# A nanobody against RlpA, mutation by mutation

How does a protein grip a surface that offers so little to hold? The site in question centered on an alanine-rich helix, flanked by loops and a strand. Alanine presents only a methyl group, so a partner had to make do with shallow nonpolar patches, exposed backbone and a few longer side chains.

The target was the probable endolytic peptidoglycan transglycosylase RlpA, from bacteria, possibly just one domain of it: MSTGSCGASYYGEPQMTASGERFNPAAMTAAHKTLPLGSKVRVTNPNNGESVTVRINDRGPYVGGRCLDLSRAAFAAIGNIGAGVMRVKYEVLGR

The binder was a nanobody, which began as: DVQLQASGGGSVQAGGSLRLSCVASQNVSIFLLMGWYRQVPGSQRERVALIYSGGTQYAGSVEGRFTISRDNAKNSIYLQMNNLKPEDSAVYYCRAFYNIDYWGQGTQVTVSS

Computed backbone of the complex, before any changes:
């Protein structure tokens, strides 16, 4: 089990993810540099205590200080889309 | 522009049930996220339930008692509220998100003991 903190943003609408899925901004998914595709991650906004569980289906981000790019739906569930970036806590879940 | 109209609020005794409706002026299938929030005067609006592609999520205080659903044919989402408690009393707002947030006018729910 792995936990941590990092910057999270949301990404645009690529046609395909690293898992081969068509990107769906409405699904609770995220990109991560190294976690196995299919991994479940609970992402919490510490400022309001709200969380969302996402499935890793893509690679990235490759920008220092950020470790998660969320779908727009996942970001909007726990944060303000207009902020663009937020600090989050995360917990890698079992299957 | 998107218009959301919430209805179905009212007064009910503890243990009772209500069903809230939120009708959108656009096809609800276009939204990335929809949900219900509630607010008691003097407090911040709090998340009650979300519905999105492949799932739903509930605040812990309502889990097992409330159910969110979507009916694309009627351009609506609903909140079925069972086993209501006085602490569920609030103004309930529906939300739809696509590129910005759209909020409905509130509907009052009052639960008396």
């Amino acid at each position: 089990m792995s936990t941590g903190s990092c910057g999270a943003s949301y990404y645009g609408e690529p046609q395909m993810t690293a898992s081969g899925e068509r990107f769906n901004p409405a699904a609770m998914t995220a990109a991560h540099k190294t976690l196995p595709l299919g991994s479940k991650v609970r992402v919490t906004n510490p400022n309001n205590g709200e969380s969302v569980t996402v499935r890793i289906n893509d690679r990235g981000p490759y920008v220092g200080g950020r470790c998660l790019d969320l779908s727009r739906a996942a970001f909007a569930a726990i944060g303000n889309i207009g902020a663009g970036v937020m600090r989050v806590k995360y917990e890698v879940l079992g299957r | 522009d998107v218009q959301l109209q919430a209805s179905g609020g009212g007064s009910v005794q503890a243990g009772g049930s209500l069903r809230l409706s939120c009708v959108a002026s656009q096809n609800v299938s276009i939204f990335l996220l929809m949900g219900w929030y509630r607010q008691v005067p003097g407090s911040q609006r709090e998340r009650v339930a979300l519905i999105y592609s492949g799932g739903t999520q509930y605040a812990g205080s309502v889990e097992g008692r409330f159910t969110i659903s979507r009916d694309n044919a009627k351009n609506s989402i609903y909140l079925q509220m069972n086993n209501l408690k006085p602490e569920d009393s609030a103004v309930y707002y529906c939300r739809a998100f696509y590129n910005i947030d759209y909020w409905g006018q509130g509907t009052q729910v009052t639960v008396s003991s």

Residues are numbered sequentially along each chain, not by an antibody scheme. All structures and effects here came from a prediction model, and real binding may differ.

At the outset, the binder's CDR1 loop laid Leu32 against target Pro25, Ala26 and Arg72, and Leu33 against target Ala76 and Ala77. CDR2 reached from the target's Ala26 loop to its Ser51 strand. In CDR3, Phe97 covered target Arg72, Ala76 and Ile81, while Arg95 and the framework's Arg47 hydrogen-bonded to target backbone. This design was the first lead, and each variant was built on, and compared with, the current lead.

## Met33, Phe98 and Leu99

We began with methionine in place of Leu33, phenylalanine in place of Tyr98 and leucine in place of Asn99. The variant was a far poorer predicted binder. Leu33 had rested on the target helix, while the other two had only grazed target Arg72 and Ile81. The model could no longer place the nanobody reliably, so no single mutation could be blamed.

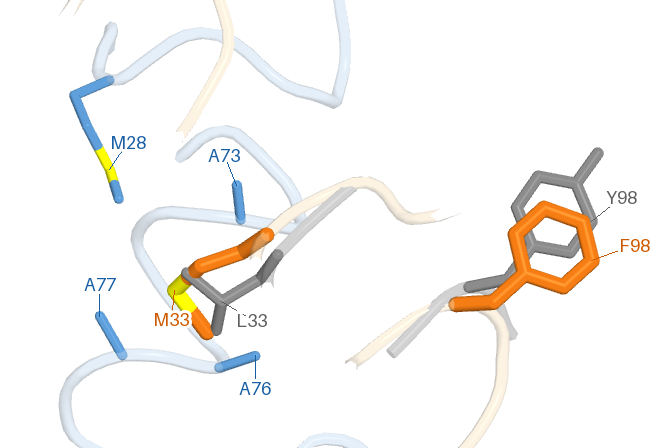
Met33 and Phe98 near target Ala76 and Ala77, with old side chains in gray, new ones in orange and target residues in blue. The close-ups each come from a single predicted structure, whose polar contacts are dashed; only those that persist from model to model count as bonds in the text.

## Trp95 and Trp98

Tryptophan in place of both Arg95 and Tyr98 left predicted binding about the same. Position 95 traded its hydrogen bond to the backbone of target Ala76 for contact with Ile81, and Trp98 found no steady partner. The pose shifted, with binder Leu33 taking over target Ala26 and Arg72 from Leu32. Gains and losses perhaps cancelled, and the lead stayed.

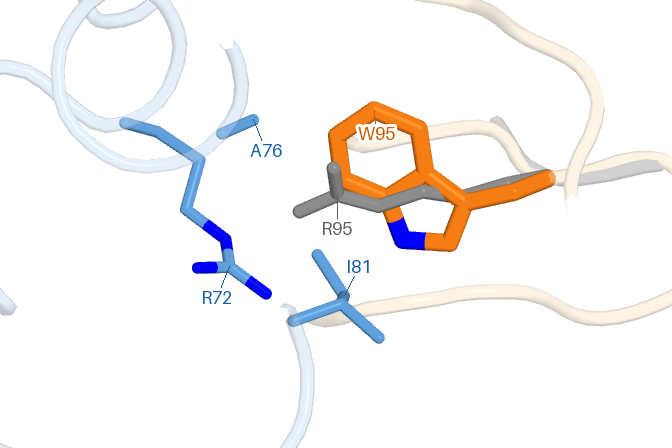
Tryptophan in place of Arg95 near target Arg72, Ala76 and Ile81, with the old binder laid onto the new pose.

## Val33 and Tyr97

Valine in place of Leu33, with tyrosine in place of Phe97, was predicted to diminish binding sharply. Both original residues had touched target Ala76, and the variant had no dependable pose. A shorter side chain and an added hydroxyl could each have disturbed that nonpolar patch.

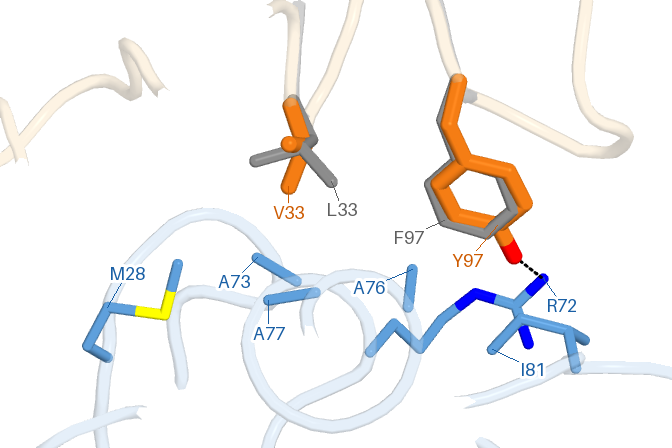
Val33 and Tyr97 with target Arg72, Ala76, Ala77 and Ile81.

## Trp52

Tryptophan in place of Tyr52 was predicted to improve binding. Both rings lay against target Met28, and the broader indole may have covered that flexible, nonpolar side chain better. Elsewhere, binder Arg47 gained a hydrogen bond from its backbone to target Glu50, while Ser53 loosened against target Ala26. This variant became the current lead.

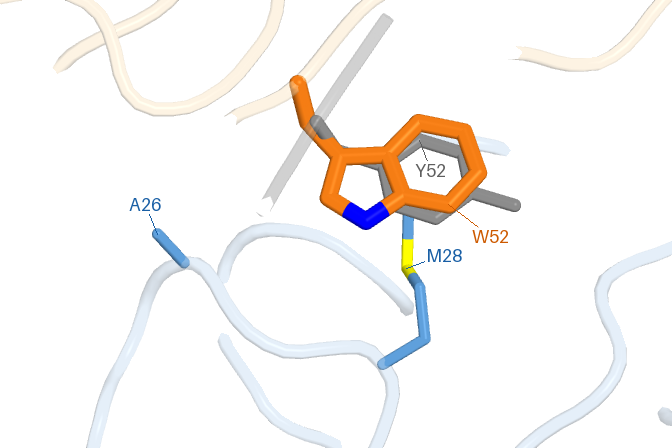
Tryptophan in place of Tyr52 beside target Ala26 and Met28.

## Ile57, Leu97 and Gln99

Next came isoleucine in place of Gln57, leucine in place of Phe97 and glutamine in place of Asn99. By the model, this variant was more likely to bind. Position 57 gave up a hydrogen bond to the backbone of target Ser51 and merely brushed Val52. Leu97 kept target Ala76 and Ile81 but released Arg72.

Position 99, whose side chain had bonded to Arg72 in the lead, now did so through its backbone, as did binder Tyr98. Binder Arg95 gained a bond to the backbone of target Gly79, though Leu33 lost target Ala77. CDR3 may have settled more favorably, but the credit belonged to the set, and all three mutations were carried forward.

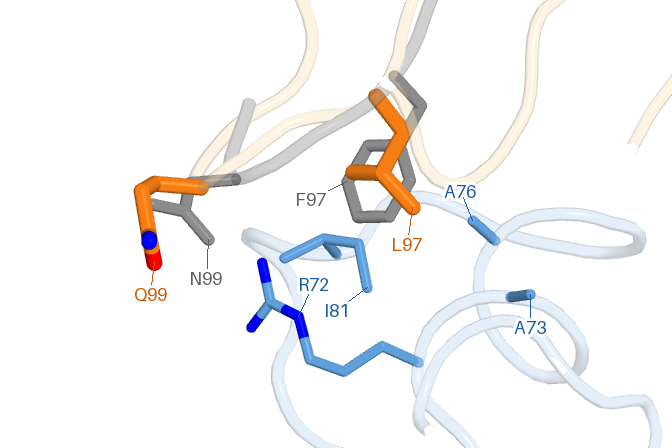
Leu97 and Gln99 with target Arg72, Ala76 and Ile81.

## Leu57 and Tyr97

With leucine in place of Ile57 and tyrosine in place of Leu97, the nanobody was a poorer predicted binder. Leu57 only skimmed the target strand. Tyr97 reached target Arg72, and binder Leu33 regained target Ala77, but the newly won hydrogen bonds from binder residues 95, 98 and 99 disappeared. The ring may have displaced CDR3, buying nonpolar contact at the expense of polar bonds.

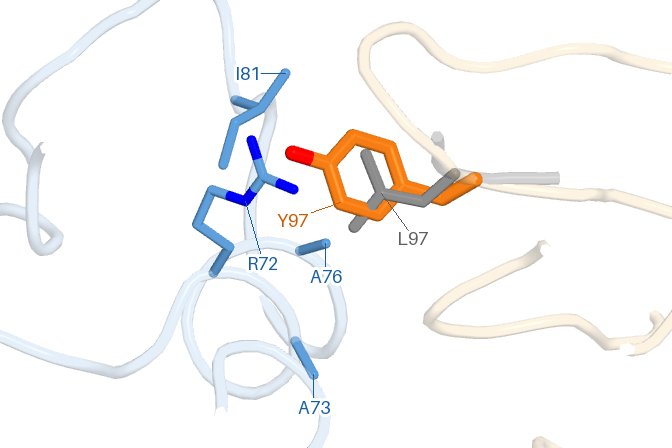
Tyrosine in place of Leu97 near target Arg72, Ala76 and Ile81.

## Trp53

Tryptophan in place of Ser53 was predicted to impair binding. The serine had lightly touched target Ala26, and the tryptophan just as lightly touched Asn24. The extra bulk found no real seat, though these faint contacts did not explain the loss.

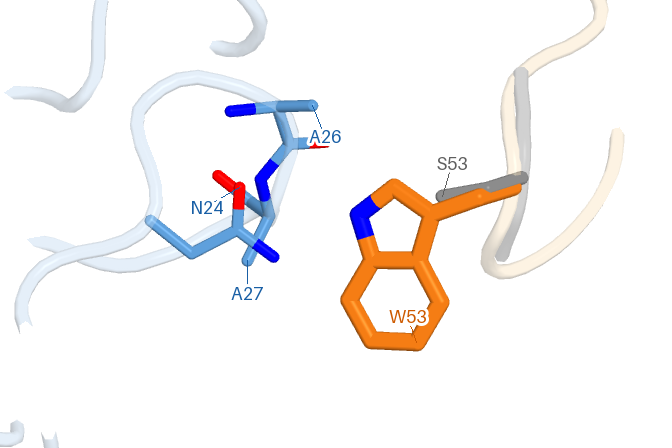
Tryptophan in place of Ser53 near target Asn24, Ala26 and Ala27.

## Ile28 and Thr100

Isoleucine in place of the binder's Val28 and threonine in place of Ile100 made no appreciable difference to predicted binding. Position 28 had no steady target contact before or after, and position 100 lost only a glancing touch on target Arg72. Neither mutation was kept.

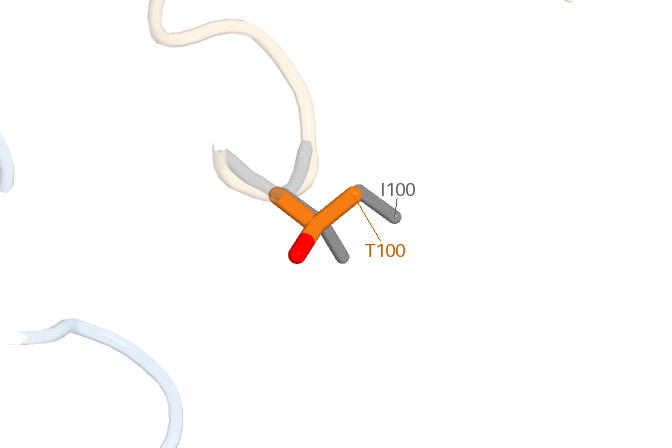
Threonine in place of Ile100, with no target residue close enough to be drawn.

## Thr100

On its own, threonine in place of Ile100 gave a variant about as likely to bind as the current lead, by the model. It grazed target Arg72 and Ile81, where isoleucine had grazed Arg72. Such a peripheral position apparently accepted either polarity, and the lead was unchanged.

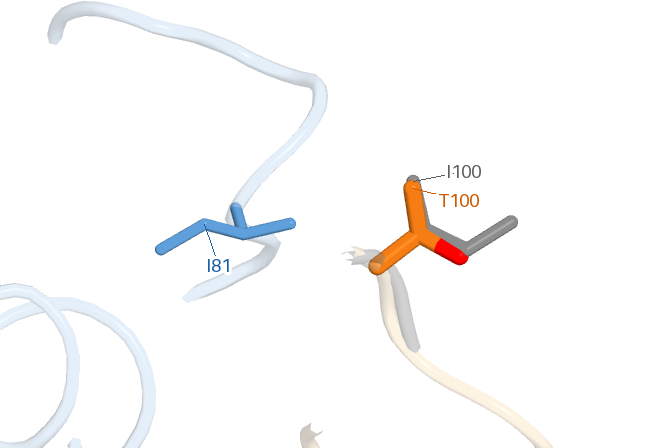
Threonine in place of Ile100 near target Ile81.

## Tyr33 and Asn97

Tyrosine in place of Leu33 and asparagine in place of Leu97 were predicted to impair binding severely. The leucines had shared target Ala76, with Leu97 also covering Ile81, and without them the model settled on no convincing arrangement. A bulky ring and a polar amide were plausibly poor matches for those nonpolar side chains.

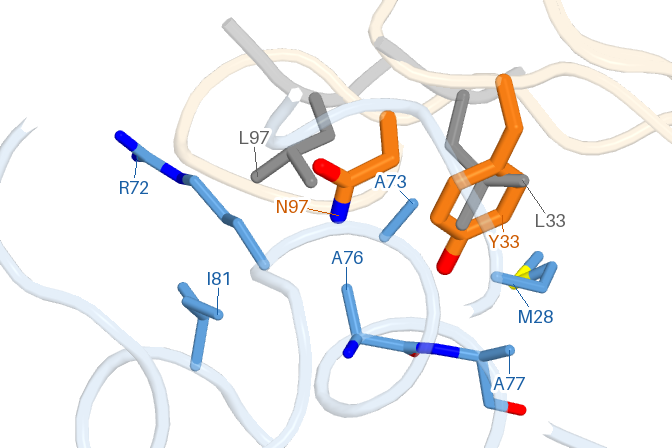
Tyr33 and Asn97 with target Arg72, Ala76, Ala77 and Ile81.

## Trp50, Gly99 and Leu101

We then had tryptophan in place of Leu50, glycine in place of Gln99 and leucine in place of Asp101. The model made this variant much less likely to bind. Leu50 had sat against target Ala77, Gln99 had bonded to Arg72, and Asp101 had lain at the edge of Asn80 and Ile81. Crowding at the helix or a floppier CDR3 might have been responsible, but there was no trustworthy pose to inspect.

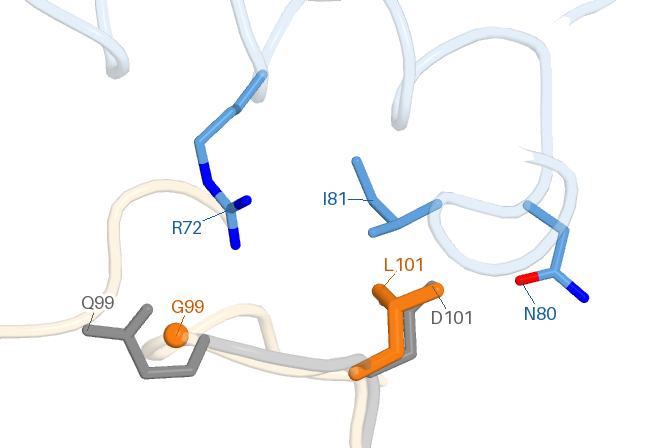
Gly99 and Leu101 near target Arg72, Asn80 and Ile81, with the variant laid onto the earlier design's pose.

## Asn52 and Thr98

Asparagine in place of Trp52, together with threonine in place of Tyr98, was predicted to boost binding. Position 52 exchanged its contact with target Met28 for a hydrogen bond to the backbone of Ala26, a job that suits a short amide. Thr98 lost the backbone bond to target Arg72, but binder Leu97 now leaned on that arginine.

Position 52 thus seemed to have two ways of engaging this loop, by covering it or by bonding to it. Neither mutation was tested alone, and both entered the current lead.

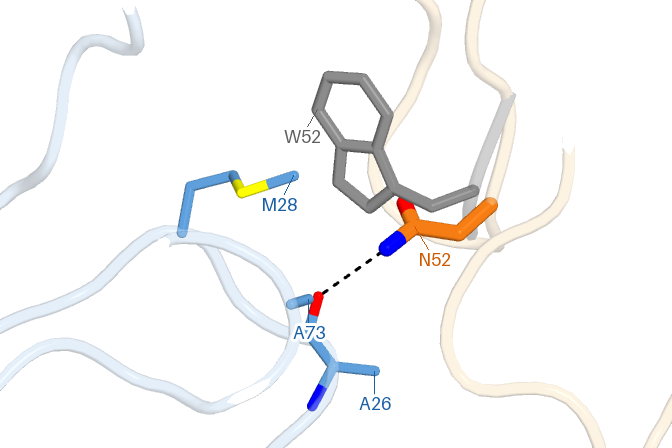
Asparagine in place of Trp52 near target Ala26, Met28 and Ala73.

## Tyr33, Asn99 and Asn101

A variant with tyrosine in place of Leu33 and asparagine in place of both Gln99 and Asp101 was a much poorer predicted binder. In the lead, Leu33 touched target Ala76, and Gln99 held Arg72 through both backbone and side chain. The variant's placement was too uncertain to show which change mattered.

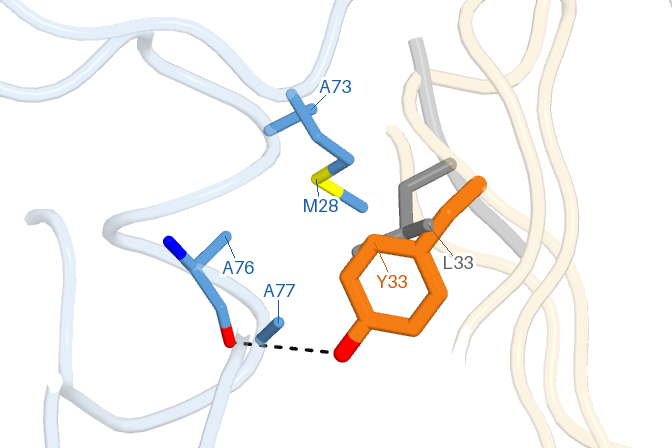
Tyrosine in place of Leu33 near target Ala73, Ala76 and Ala77.

## Phe32, Phe33 and Met50

Phenylalanine in place of both Leu32 and Leu33, plus methionine in place of Leu50, was predicted to diminish binding greatly. These leucines had covered target Pro25, Ala26, Arg72, Ala76 and Ala77. Every replacement was hydrophobic, yet no credible complex emerged, suggesting that shape mattered as well.

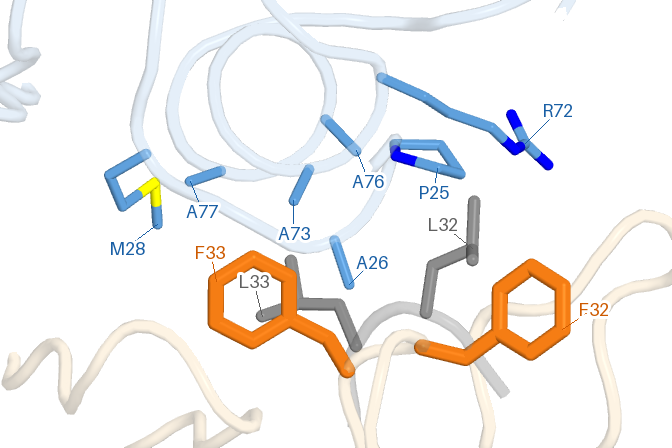
Phe32 and Phe33 with target Pro25, Ala26, Arg72, Ala76 and Ala77.

## Thr33

Threonine in place of Leu33, with nothing else changed, made the nanobody far less likely to bind, by the model. Leucine's contact with target Ala76 gave way to an unresolved pose. Shorter and more polar, threonine probably could not supply the same nonpolar cover.

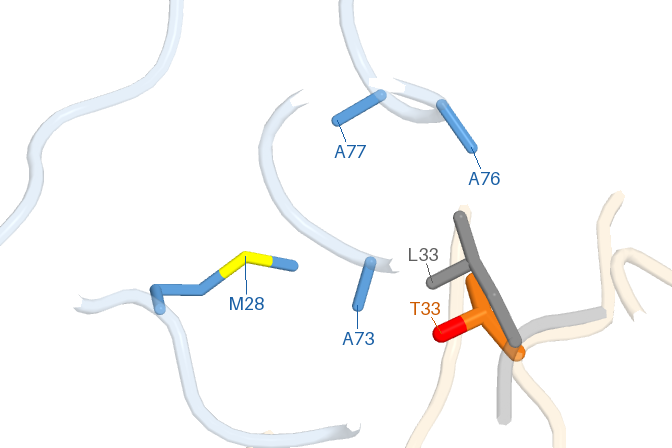
Threonine in place of Leu33 near target Ala76 and Ala77, with the variant laid onto the earlier design's pose.

## Tyr33

Tyrosine in place of Leu33, also alone, was predicted to impair binding drastically. Again the fit against target Ala76 was replaced by no reliable pose. This mutation could therefore have accounted for both earlier losses that included it. With smaller and larger residues faring alike, the position seemed to need leucine's particular shape.

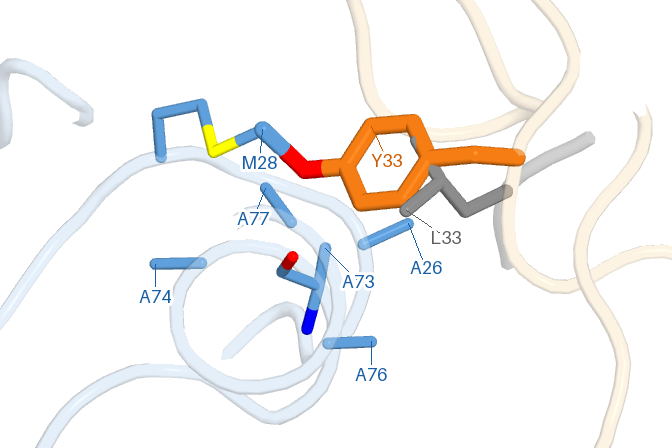
Tyrosine in place of Leu33 with target Ala26, Met28, Ala76 and Ala77.

## Ala33 and Glu101

Alanine in place of Leu33 and glutamate in place of Asp101 yielded a far poorer predicted binder. The model could not seat it with any certainty. Asp101 had been marginal to the interface, so removing most of the side chain that met target Ala76 was the likelier cause, though it was not isolated.

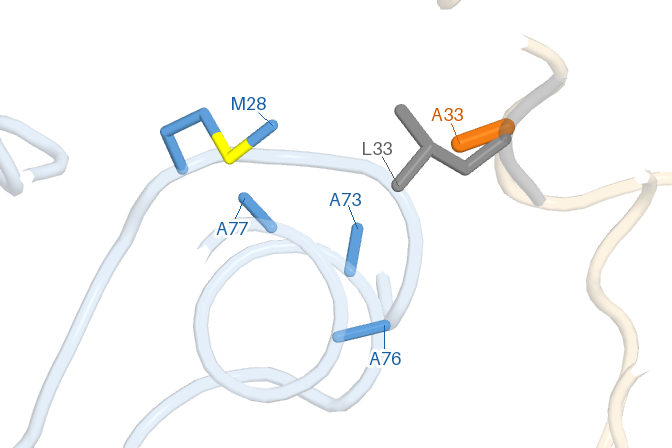
Alanine in place of Leu33 near target Ala76 and Ala77, with the variant laid onto the earlier design's pose.

## Trp52 and Tyr101

Tryptophan in place of Asn52 and tyrosine in place of Asp101 were predicted to diminish binding substantially. Trp52 returned to target Met28, giving up the bond to Ala26. Tyr101 looked well engaged, touching target Ala76, Asn80 and Ile81 and bonding to the backbone of Ala76 and Gly79.

Binder Arg95, however, lost its nonpolar contact with Ala76 and its bond to Gly79. Since Trp52 had served well before, competition between Tyr101 and Arg95 was a plausible, unproven explanation.

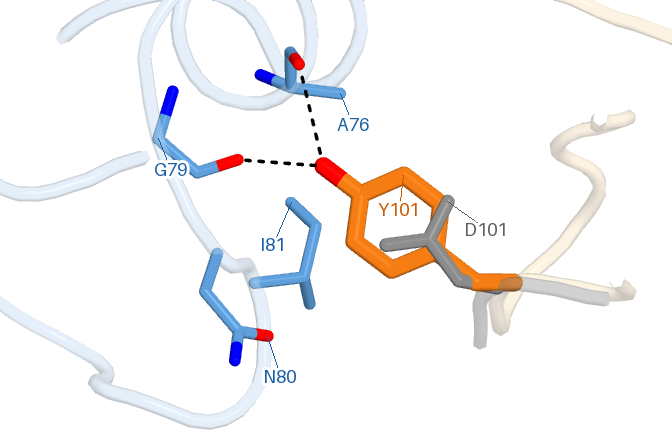
Tyrosine in place of Asp101 with target Ala76, Gly79, Asn80 and Ile81.

## The final design and what the target asked for

The best design overall was the lead that introduced Asn52 and Thr98: DVQLQASGGGSVQAGGSLRLSCVASQNVSIFLLMGWYRQVPGSQRERVALINSGGTIYAGSVEGRFTISRDNAKNSIYLQMNNLKPEDSAVYYCRALTQIDYWGQGTQVTVSS

It differed from the start by Asn52, Ile57, Leu97, Thr98 and Gln99, and it was a far better predicted binder, with a confidently modelled interface.

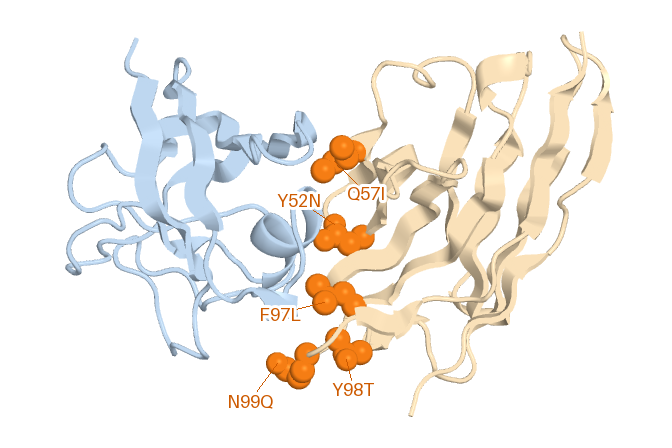
The whole final complex, with the target pale blue, the binder pale orange and side chains that differ from the start as orange spheres.

The predictions favored a layer of binder leucines over this shallow site: Leu33 on target Ala76, Leu50 on Ala77, Leu32 on Pro25, Ala26 and Arg72, and Leu97 on Arg72, Ala76 and Ile81. The evidence was strongest for Leu33, since every variant that replaced it lost its pose. The other leucines were changed only alongside further mutations.

Around that layer, the predictions favored polar side chains that reached target backbone. Binder Arg95 bonded to Ala76 and Gly79, Arg47 to Ser51 and Ala77, Asn52 to Ala26, and Gln44 to Asn47, while binder Gln99 held target Arg72. Position 52 also did well with tryptophan against target Met28, and position 100 tolerated either isoleucine or threonine.

The predictions argued against replacing Leu33 or putting tryptophan at 53 and, less firmly, against tyrosine at 97 or 101. Those tyrosines made new contacts while their neighbors lost hydrogen bonds, so added bulk had to be judged by what it displaced as well as by what it touched.